# Changes to a nanobody directed at a Tll0287-like domain-containing protein

The target was a Tll0287-like domain-containing protein from an unclassified Idiomarina, and the sequence used may represent one domain of it. The site considered here was a mostly helical surface bearing both charged and nonpolar side chains.

Target sequence: MRMLILMLVLLPIISYGAEENDRSNEDFRSAAMLLGVELKSVLMTTIQKDGYIKAVDVCNHEAPEIASKVTETTGLNVGRTSLRVRNPANSPTEEQKQVLREFETRWRTTQANPPETSYVDKEGNTVWMKAIVMQPQCVACHGANLAPALKKEILSRYPKDEAIDFQPGQLRGAFVVTSK

The binder was a nanobody (VHH) of 125 residues.

Starting sequence: QVQLQESGGGLVQAGGSLRLSCAASGRTFGIIAMGWFRQAPGKEREFVATIRVISGSTYYTDSVKGRFTISRDNAKNTVYLQMNSLKPDDTAVYYCAAAVLTLDDYGTPEEYDYWGQGTQVTVSS

The predicted pose of the binder on its target:
């Protein structure tokens, strides 16, 4: 929400930042969507064809490649992060942790749409983040009661895995999109 | 919005080859797949081939496997359909299609959000 100061200020002051951010956010959102759809497609196809255990192996090897291809295609660095990661390479920066905690608060109060935000980091890069909310189909791999063989496979690939005990409707993590 | 423009159609003798092109323009950022459908007179639109933009995975209807190859030039947002060993039964208007957001069934036209105007391919016996 814009500050009340905007109501006390002449029209020219309000125009520049908001419109530009909206265009950039649409591109960031599209890039995150592209990553999400491709990861889901690979994951669901593998589960359907070969089961959950094979899907862990495929995600371990293919998820980074898909993210790299999305980055090549869009020109935006696209990834995912969480307060509790399966892959340590997706660990959040301190700024990203602050955003994730804010998302948890906003999501708890307004469960209409997953929250998103953008900011400029300390290095001058525009960073866009959008919450990923836990879906029922994610429970098999990220819930409280993983099948024993699946849990063993996950830990063999991700020995420091923290991405369990999620319930549908909880914040799972966030997409992170960075422009240069 | 996305605009799709096909080219490369024409008349060819049975056993011949054609290469179709489809250039995507506009807001192409969110396209997850591009593909080809065809429609012969009196028939419903039929899936031919699709390629996923990110993975490069390809899918074909059975009647064209081994004869048709779909490929994509990511730098130009262009897909190609190389059609070899053409048969009179391949005669149709060929439509380029693009999907955004979701694509659960490659063979279902309603899953594709943008369509070209079509290009005629006629295979004479």
């Amino acid at each position: 929400m814009r500050m009340l100061i905007l109501m006390l200020v002449l029209l020219p002051i309000i125009s520049y930042g908001a419109e530009e951010n909206d265009r950039s956010n649409e591109d960031f959102r599209s890039a995150a969507m592209l990553l999400g759809v491709e990861l889901k497609s690979v994951l669901m196809t593998t589960i359907q064809k070969d089961g959950y255990i094979k899907a862990v192996d495929v995600c371990n090897h293919e998820a980074p490649e898909i993210a790299s291809k999305v980055t090549e295609t869009t020109g935006l660095n696209v990834g995912r992060t969480s307060l509790r990661v399966r892959n340590p390479a997706n660990s959040p920066t301190e700024e990203q942790k602050q955003v994730l905690r804010e998302f948890e608060t906003r999501w708890r109060t307004t469960q209409a749409n997953p929250p998103e935000t953008s900011y400029v980091d300390k290095e001058g890069n525009t960073v866009w983040m959008k919450a990923i909310v836990m879906q029922p189909q994610c429970v098999a791999c990220h819930g409280a009661n993983l099948a024993p063989a699946l849990k063993k496979e996950i830990l063999s690939r991700y020995p420091k895995d923290e991405a369990i005990d999620f319930q549908p409707g909880q914040l799972r993590g966030a997409f992170v999109v960075t422009s240069k | 919005q996305v605009q799709l423009q096909e080219s490369g159609g024409g008349l060819v003798q049975a056993g011949g080859s054609l290469r179709l092109s489809c250039a995507a323009s506009g807001r192409t950022f969110g396209i997850i797949a591009m593909g080809w459908f065809r429609q012969a007179p009196g028939k419903e639109r039929e899936f031919v081939a699709t390629i996923r933009v990110i993975s490069g995975s390809t899918y074909y209807t059975d009647s064209v496997k081994g004869r048709f190859t779909i490929s994509r030039d990511n730098a130009k947002n262009t897909v190609y359909l190389q059609m070899n060993s053409l048969k009179p039964d391949d005669t149709a208007v060929y439509y380029c299609a693009a999907a955004v957001l979701t694509l659960d069934d490659y063979g279902t036209p309603e899953e594709y959000d943008y369509w070209g105007q079509g290009t005629q391919v006629t295979v004479s016996s």

All structures and outcomes below reflect a model's predictions, not laboratory measurements. Residues are numbered sequentially along each chain rather than by an antibody scheme. Each trial changed the best design so far, called the parent sequence, and was compared with it. The starting design could not be placed reliably on the target.

## Trial 1: S57R

The model predicted that S57R left the strength of the interface about the same. In the variant, this CDR2 arginine formed a salt bridge with target E62, a pairing that serine cannot offer. The bridge brought no clear overall benefit, and the starting design remained the parent sequence.

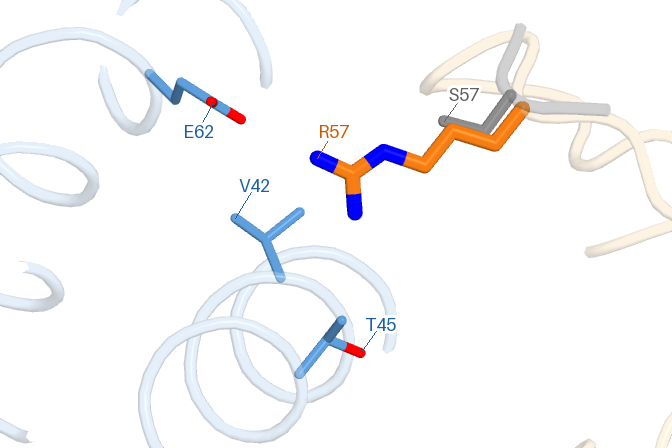
Close-up of binder S57R, with the old side chain in gray, the new one in orange and target V42, T45 and E62 in blue. Only one of the repeated predictions is pictured each time, with dashes for its possible hydrogen bonds; some don't hold up in repeat predictions, and the text doesn't count them.

## Trial 2: I54A

I54A, in CDR2, was a predicted loss for binding. Alanine removed most of a branched hydrophobic side chain, and possibly with it some surface that could be buried against the target. Neither design had a dependable pose in which to check this, and I54 was retained.

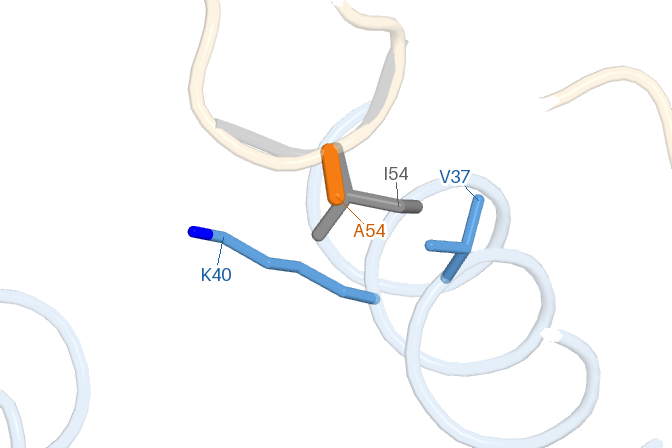
Binder I54A, with the two designs overlaid beside target V37 and K40.

## Trial 3: R27S

Introducing R27S into the binder lowered its predicted affinity. A long, positively charged CDR1 side chain became short and neutral, which may have reduced attraction to acidic target residues. Placement was uncertain both before and after the change, and it was discarded.

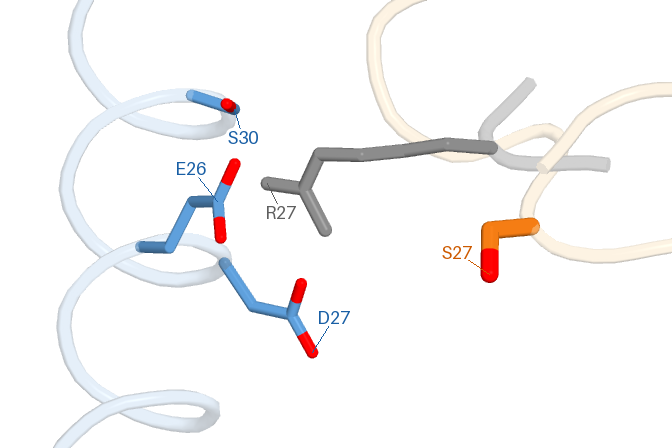
Binder R27S, shown with target E26, D27 and S30.

## Trial 4: I32R

For I32R, the computed effect on binding was unfavorable. The change put a charge at a hydrophobic CDR1 position, which would be costly if the side chain had to leave water. No trustworthy contacts were available for either design to support that explanation, and the parent sequence stood.

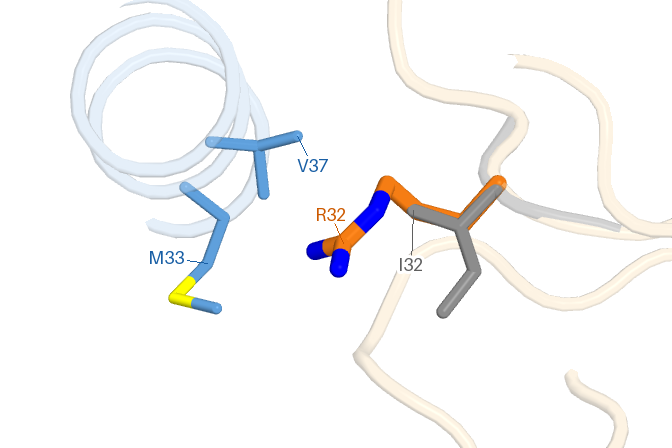
Binder I32R, with the two designs overlaid beside target M33 and V37.

## Trial 5: S55N

Computationally, the binder carrying S55N bound less favorably than the parent sequence. Asparagine enlarged this CDR2 side chain while keeping it polar. The binder still had no settled orientation, so contacts could not explain the decline, and the change was dropped.

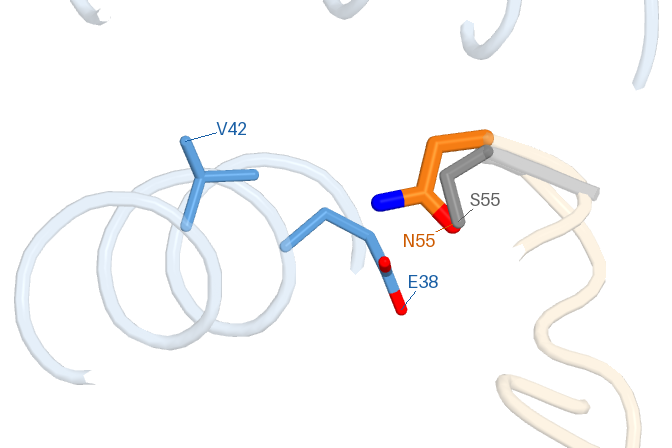
Binder S55N, shown with target E38 and V42.

## Trial 6: I54L

According to the model, I54L weakened the interface. Leucine matches isoleucine in size and is similarly hydrophobic, but branches farther from the backbone. With both poses uncertain, the loss could not be traced to a contact, and I54 again stayed.

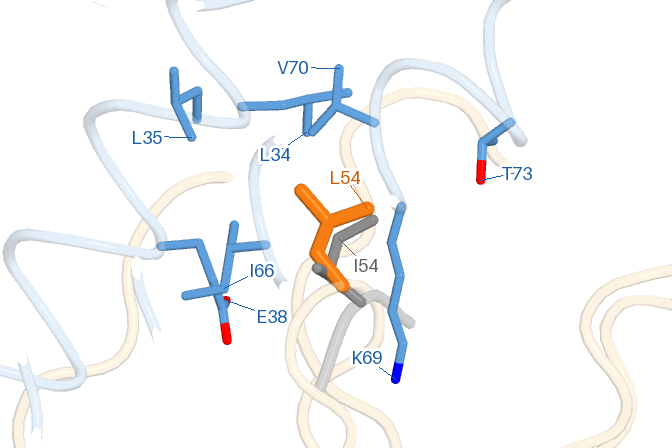
Binder I54L, shown with target L34, L35, E38, I66, K69, V70 and T73.

## Trial 7: S55L

S55L was a large predicted gain for binding. Whereas the serine design could not be placed reliably, the variant adopted a defined pose, with binder L55 resting against target E38, V42 and I66.

Valine and isoleucine offer nonpolar surface to a leucine, as does the hydrocarbon portion of glutamate. Since the similarly sized but polar asparagine had fared worse than serine, the gain probably came from hydrophobic character rather than bulk alone. S55L was carried forward.

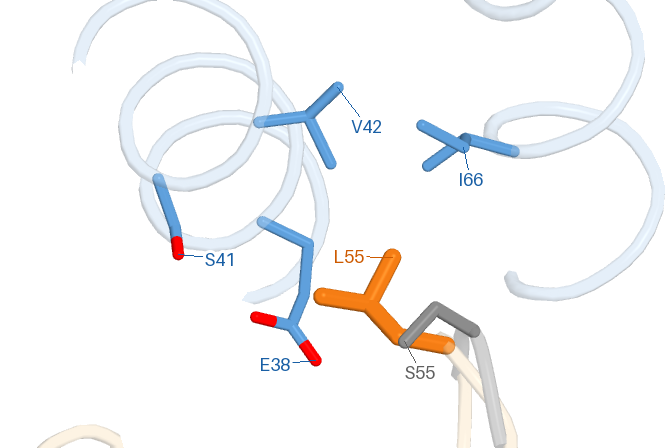
Binder S55L, shown with target E38, S41, V42 and I66.

## Trial 8: S57R

Introducing S57R into the binder that now carried L55 lowered its expected affinity. S57 had made no consistent contact with the target. R57 only grazed target T45, without the salt bridge to target E62 seen in trial 1.

CDR1 also lost packing, between binder R27 and target R23, binder F29 and target L76, and binder I32 and target E38. The arginine thus appeared to disturb the fit elsewhere while adding little of its own, and it was not kept.

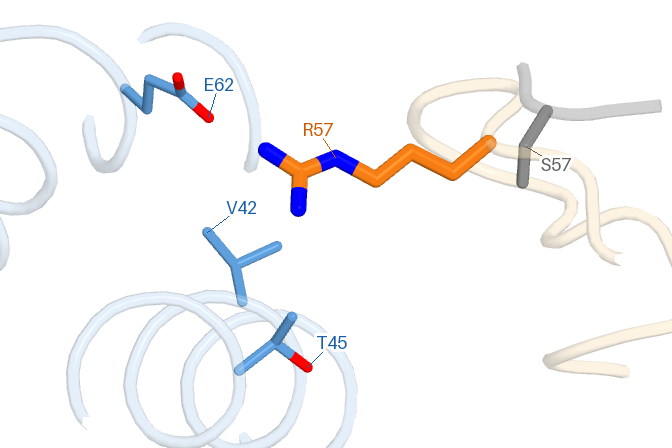
Binder S57R, shown with target V42, T45 and E62.

## Trial 9: R52L

The predicted effect of R52L on binding was favorable. In CDR2, R52 had lain against target E38 and formed a salt bridge with it. L52 gave up the bridge but packed against both V37 and E38 of the target, and the pose shifted. The backbones of binder V53 and I54 gained hydrogen bonds to target E38. Binder F29 exchanged contact with target L76 for target S30, while binder R27 lost its packing against target R23 and its hydrogen bond to that residue's backbone.

A plausible reading was that leucine covered the nonpolar valine and freed the glutamate to engage the CDR2 backbone. An exposed salt bridge competes with water and can be worth less than such an arrangement. The parent sequence became R52L+S55L.

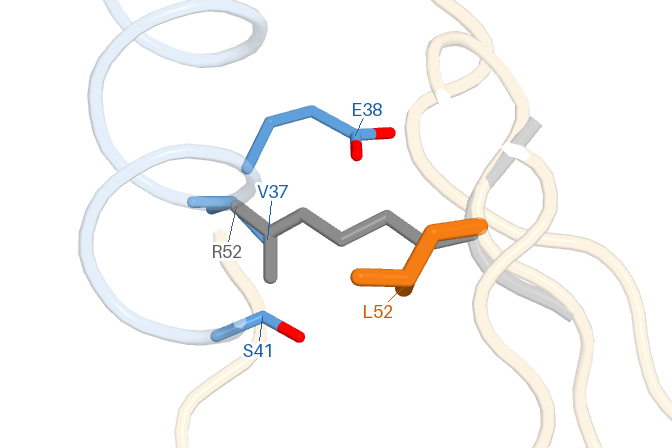
Binder R52L, with the two designs overlaid beside target V37, E38 and S41.

## Trial 10: L52W

The model indicated that L52W greatly weakened the interface. L52 had sat against target V37 and E38, whereas the tryptophan variant could no longer be positioned with confidence. Its rigid double ring may have been too large for the space beside the helix. L52 was retained.

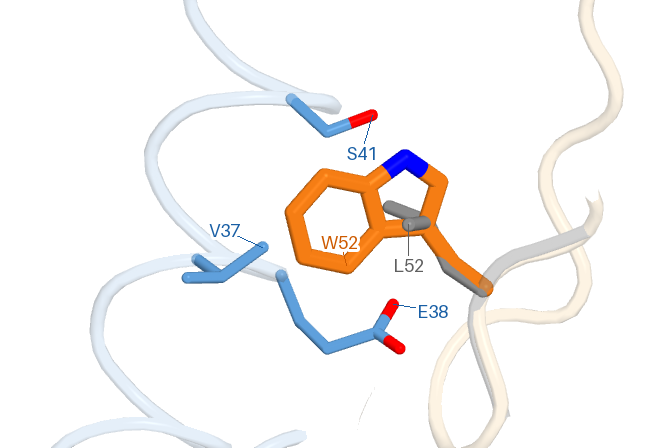
Binder L52W, with the two designs overlaid beside target V37, E38 and S41.

## Trial 11: R27K

R27K amounted to a loss for modelled binding. Binder R27 had packed against target E26 and formed a salt bridge with target D27, but K27 made only glancing contact with E26. Positive charge alone therefore seemed insufficient. Arginine's longer reach and broad hydrogen-bonding group probably mattered, which would also fit the earlier result with serine. R27 stayed.

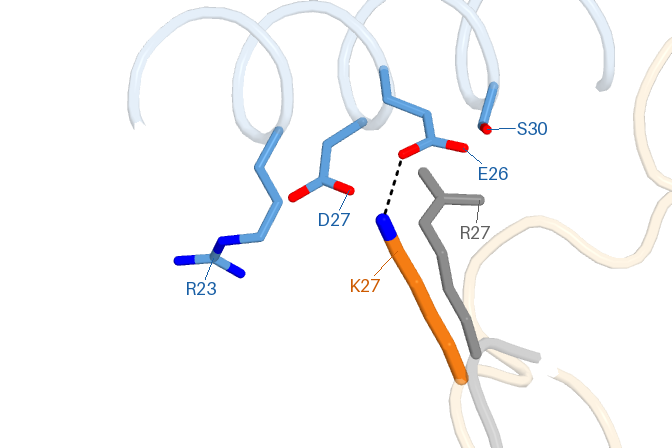
Binder R27K, shown with target R23, E26, D27 and S30.

## Trial 12: I32L

Introducing I32L raised the binder's predicted affinity. I32 had contacted target M33 and V37, whereas L32 contacted target M33 and L34. Both arrangements were hydrophobic and the side chain volume was essentially unchanged, so the benefit probably arose from a shape better matched to this part of the helix. The parent sequence became I32L+R52L+S55L.

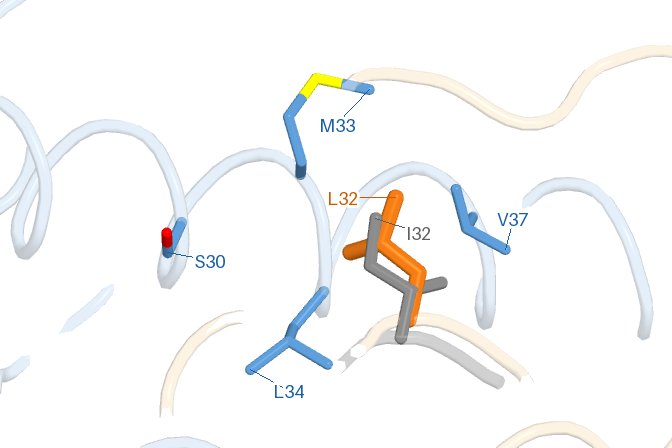
Binder I32L, shown with target S30, M33, L34 and V37.

## Trial 13: L52R

For L52R, which restored the original residue, the computed effect on binding was strongly unfavorable. Arginine regained the salt bridge with target E38 in place of leucine's packing against target V37 and E38, and the binder moved. The backbones of binder I54 and L55 lost their hydrogen bonds to target E38, and binder L32 lost contact with target M33, although binder L55 gained contact with target V42.

This supported the inference from trial 9 that the glutamate was better served by the loop backbone than by an arginine. The reversion was discarded.

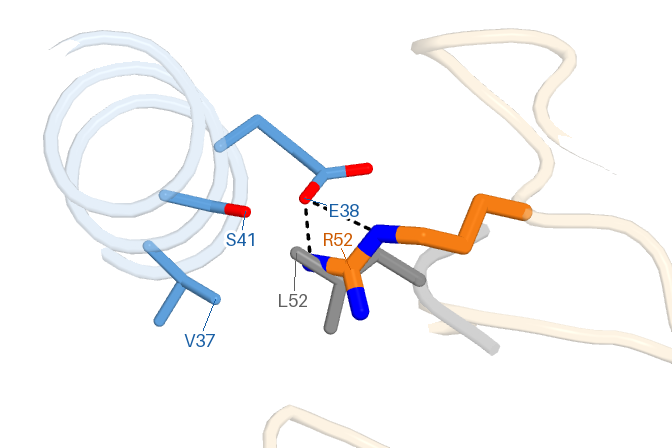
Binder L52R, shown with target V37, E38 and S41.

## Trial 14: I54L

Computationally, the binder carrying I54L bound comparably to the parent sequence. I54 had packed against target L34, E38, K69, V70 and T73. L54 no longer reached V70 or T73, but kept the remaining packing and the backbone hydrogen bond to target E38, which apparently sufficed.

The same change had been unfavorable in trial 6, so its effect depended on the surrounding sequence. Without a clear advantage for leucine, I54 was kept.

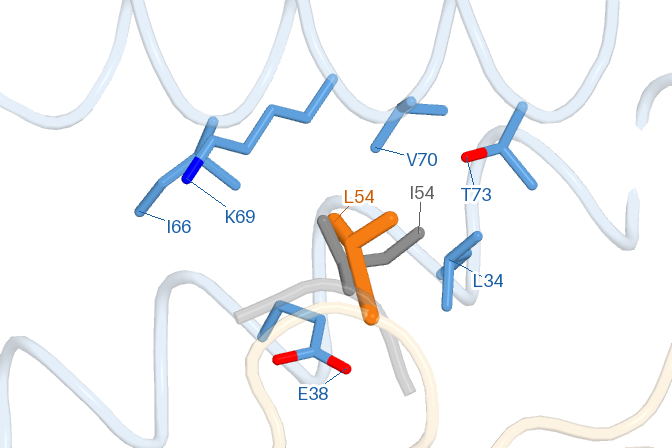
Binder I54L, shown with target L34, E38, I66, K69, V70 and T73.

## Trial 15: L32M

The model predicted that L32M weakened the interface severely. M32 preserved leucine's contacts with target M33 and L34 and added target V37, so the contacts did not explain the result. Methionine's greater flexibility might have made it costlier to hold in place, but this was conjecture. L32 remained.

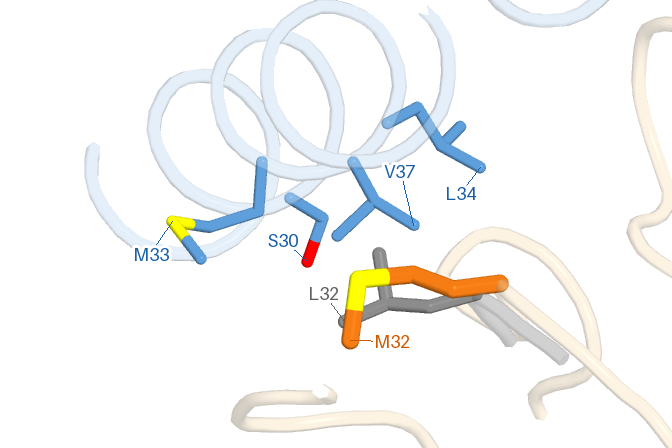
Binder L32M, shown with target S30, M33, L34 and V37.

## Trial 16: L52Y

L52Y made little difference to predicted binding. Tyrosine maintained leucine's packing against target V37 and E38 and extended to target S41. Its single ring seemed to fit where the larger tryptophan had not, suggesting a limit on size or shape rather than an intolerance of aromatic residues. The parent sequence was unchanged.

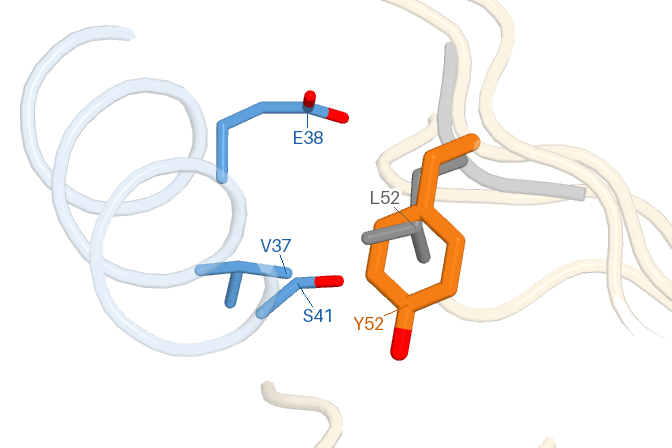
Binder L52Y, shown with target V37, E38 and S41.

## The final design: I32L+R52L+S55L

The best design overall carried I32L+R52L+S55L. It had a confidently modelled interface and was predicted to bind far better than the starting design.

Final sequence: QVQLQESGGGLVQAGGSLRLSCAASGRTFGILAMGWFRQAPGKEREFVATILVILGSTYYTDSVKGRFTISRDNAKNTVYLQMNSLKPDDTAVYYCAAAVLTLDDYGTPEEYDYWGQGTQVTVSS

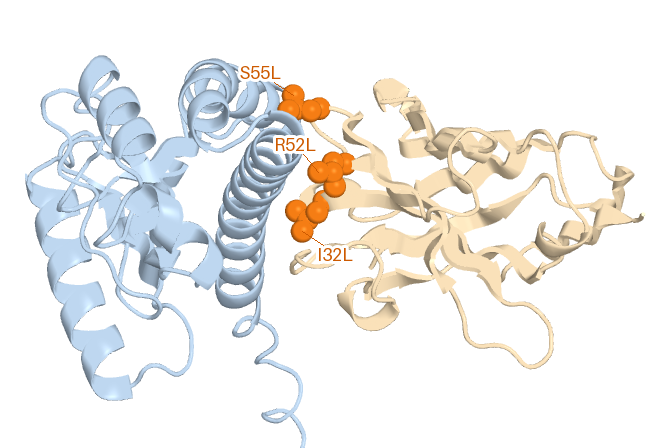
The whole final complex, with the target in pale blue, the binder in pale orange and the side chains changed by I32L+R52L+S55L as orange spheres.

## What the predictions favored against this target

The predictions favored a hydrophobic CDR2 gathered around target E38, with the backbones of binder I54 and L55 supplying hydrogen bonds to that residue. Leucine at binder position 55 gave the largest improvement and finally lay against target E38, I66 and K69. Binder position 54 suited a large aliphatic side chain, with isoleucine reaching from target L34 to V70 and T73, and leucine matching it only in the later background. Binder position 52 suited leucine, or about equally tyrosine, against target V37 and E38.

In CDR1, the predictions favored leucine at position 32, against target M33 and L34, and arginine at position 27, which engaged target E26, D27 and S30. Binder F29 packed against target D27, S30 and T74. Elsewhere, binder Y59 formed a hydrogen bond with target S41, and binder D104 in CDR3 formed a salt bridge with target K40. F29, Y59 and D104 were never varied, so their importance remained untested.

The predictions argued against arginine or tryptophan at binder position 52, serine or asparagine at 55, methionine at 32 and lysine at 27. Alanine at 54, arginine at 32 and serine at 27 were also disfavored, though tested only before a reliable pose emerged, and arginine at 57 was neutral at best. Overall, they favored closely fitted nonpolar side chains and backbone hydrogen bonds around target E38 over a salt bridge to it.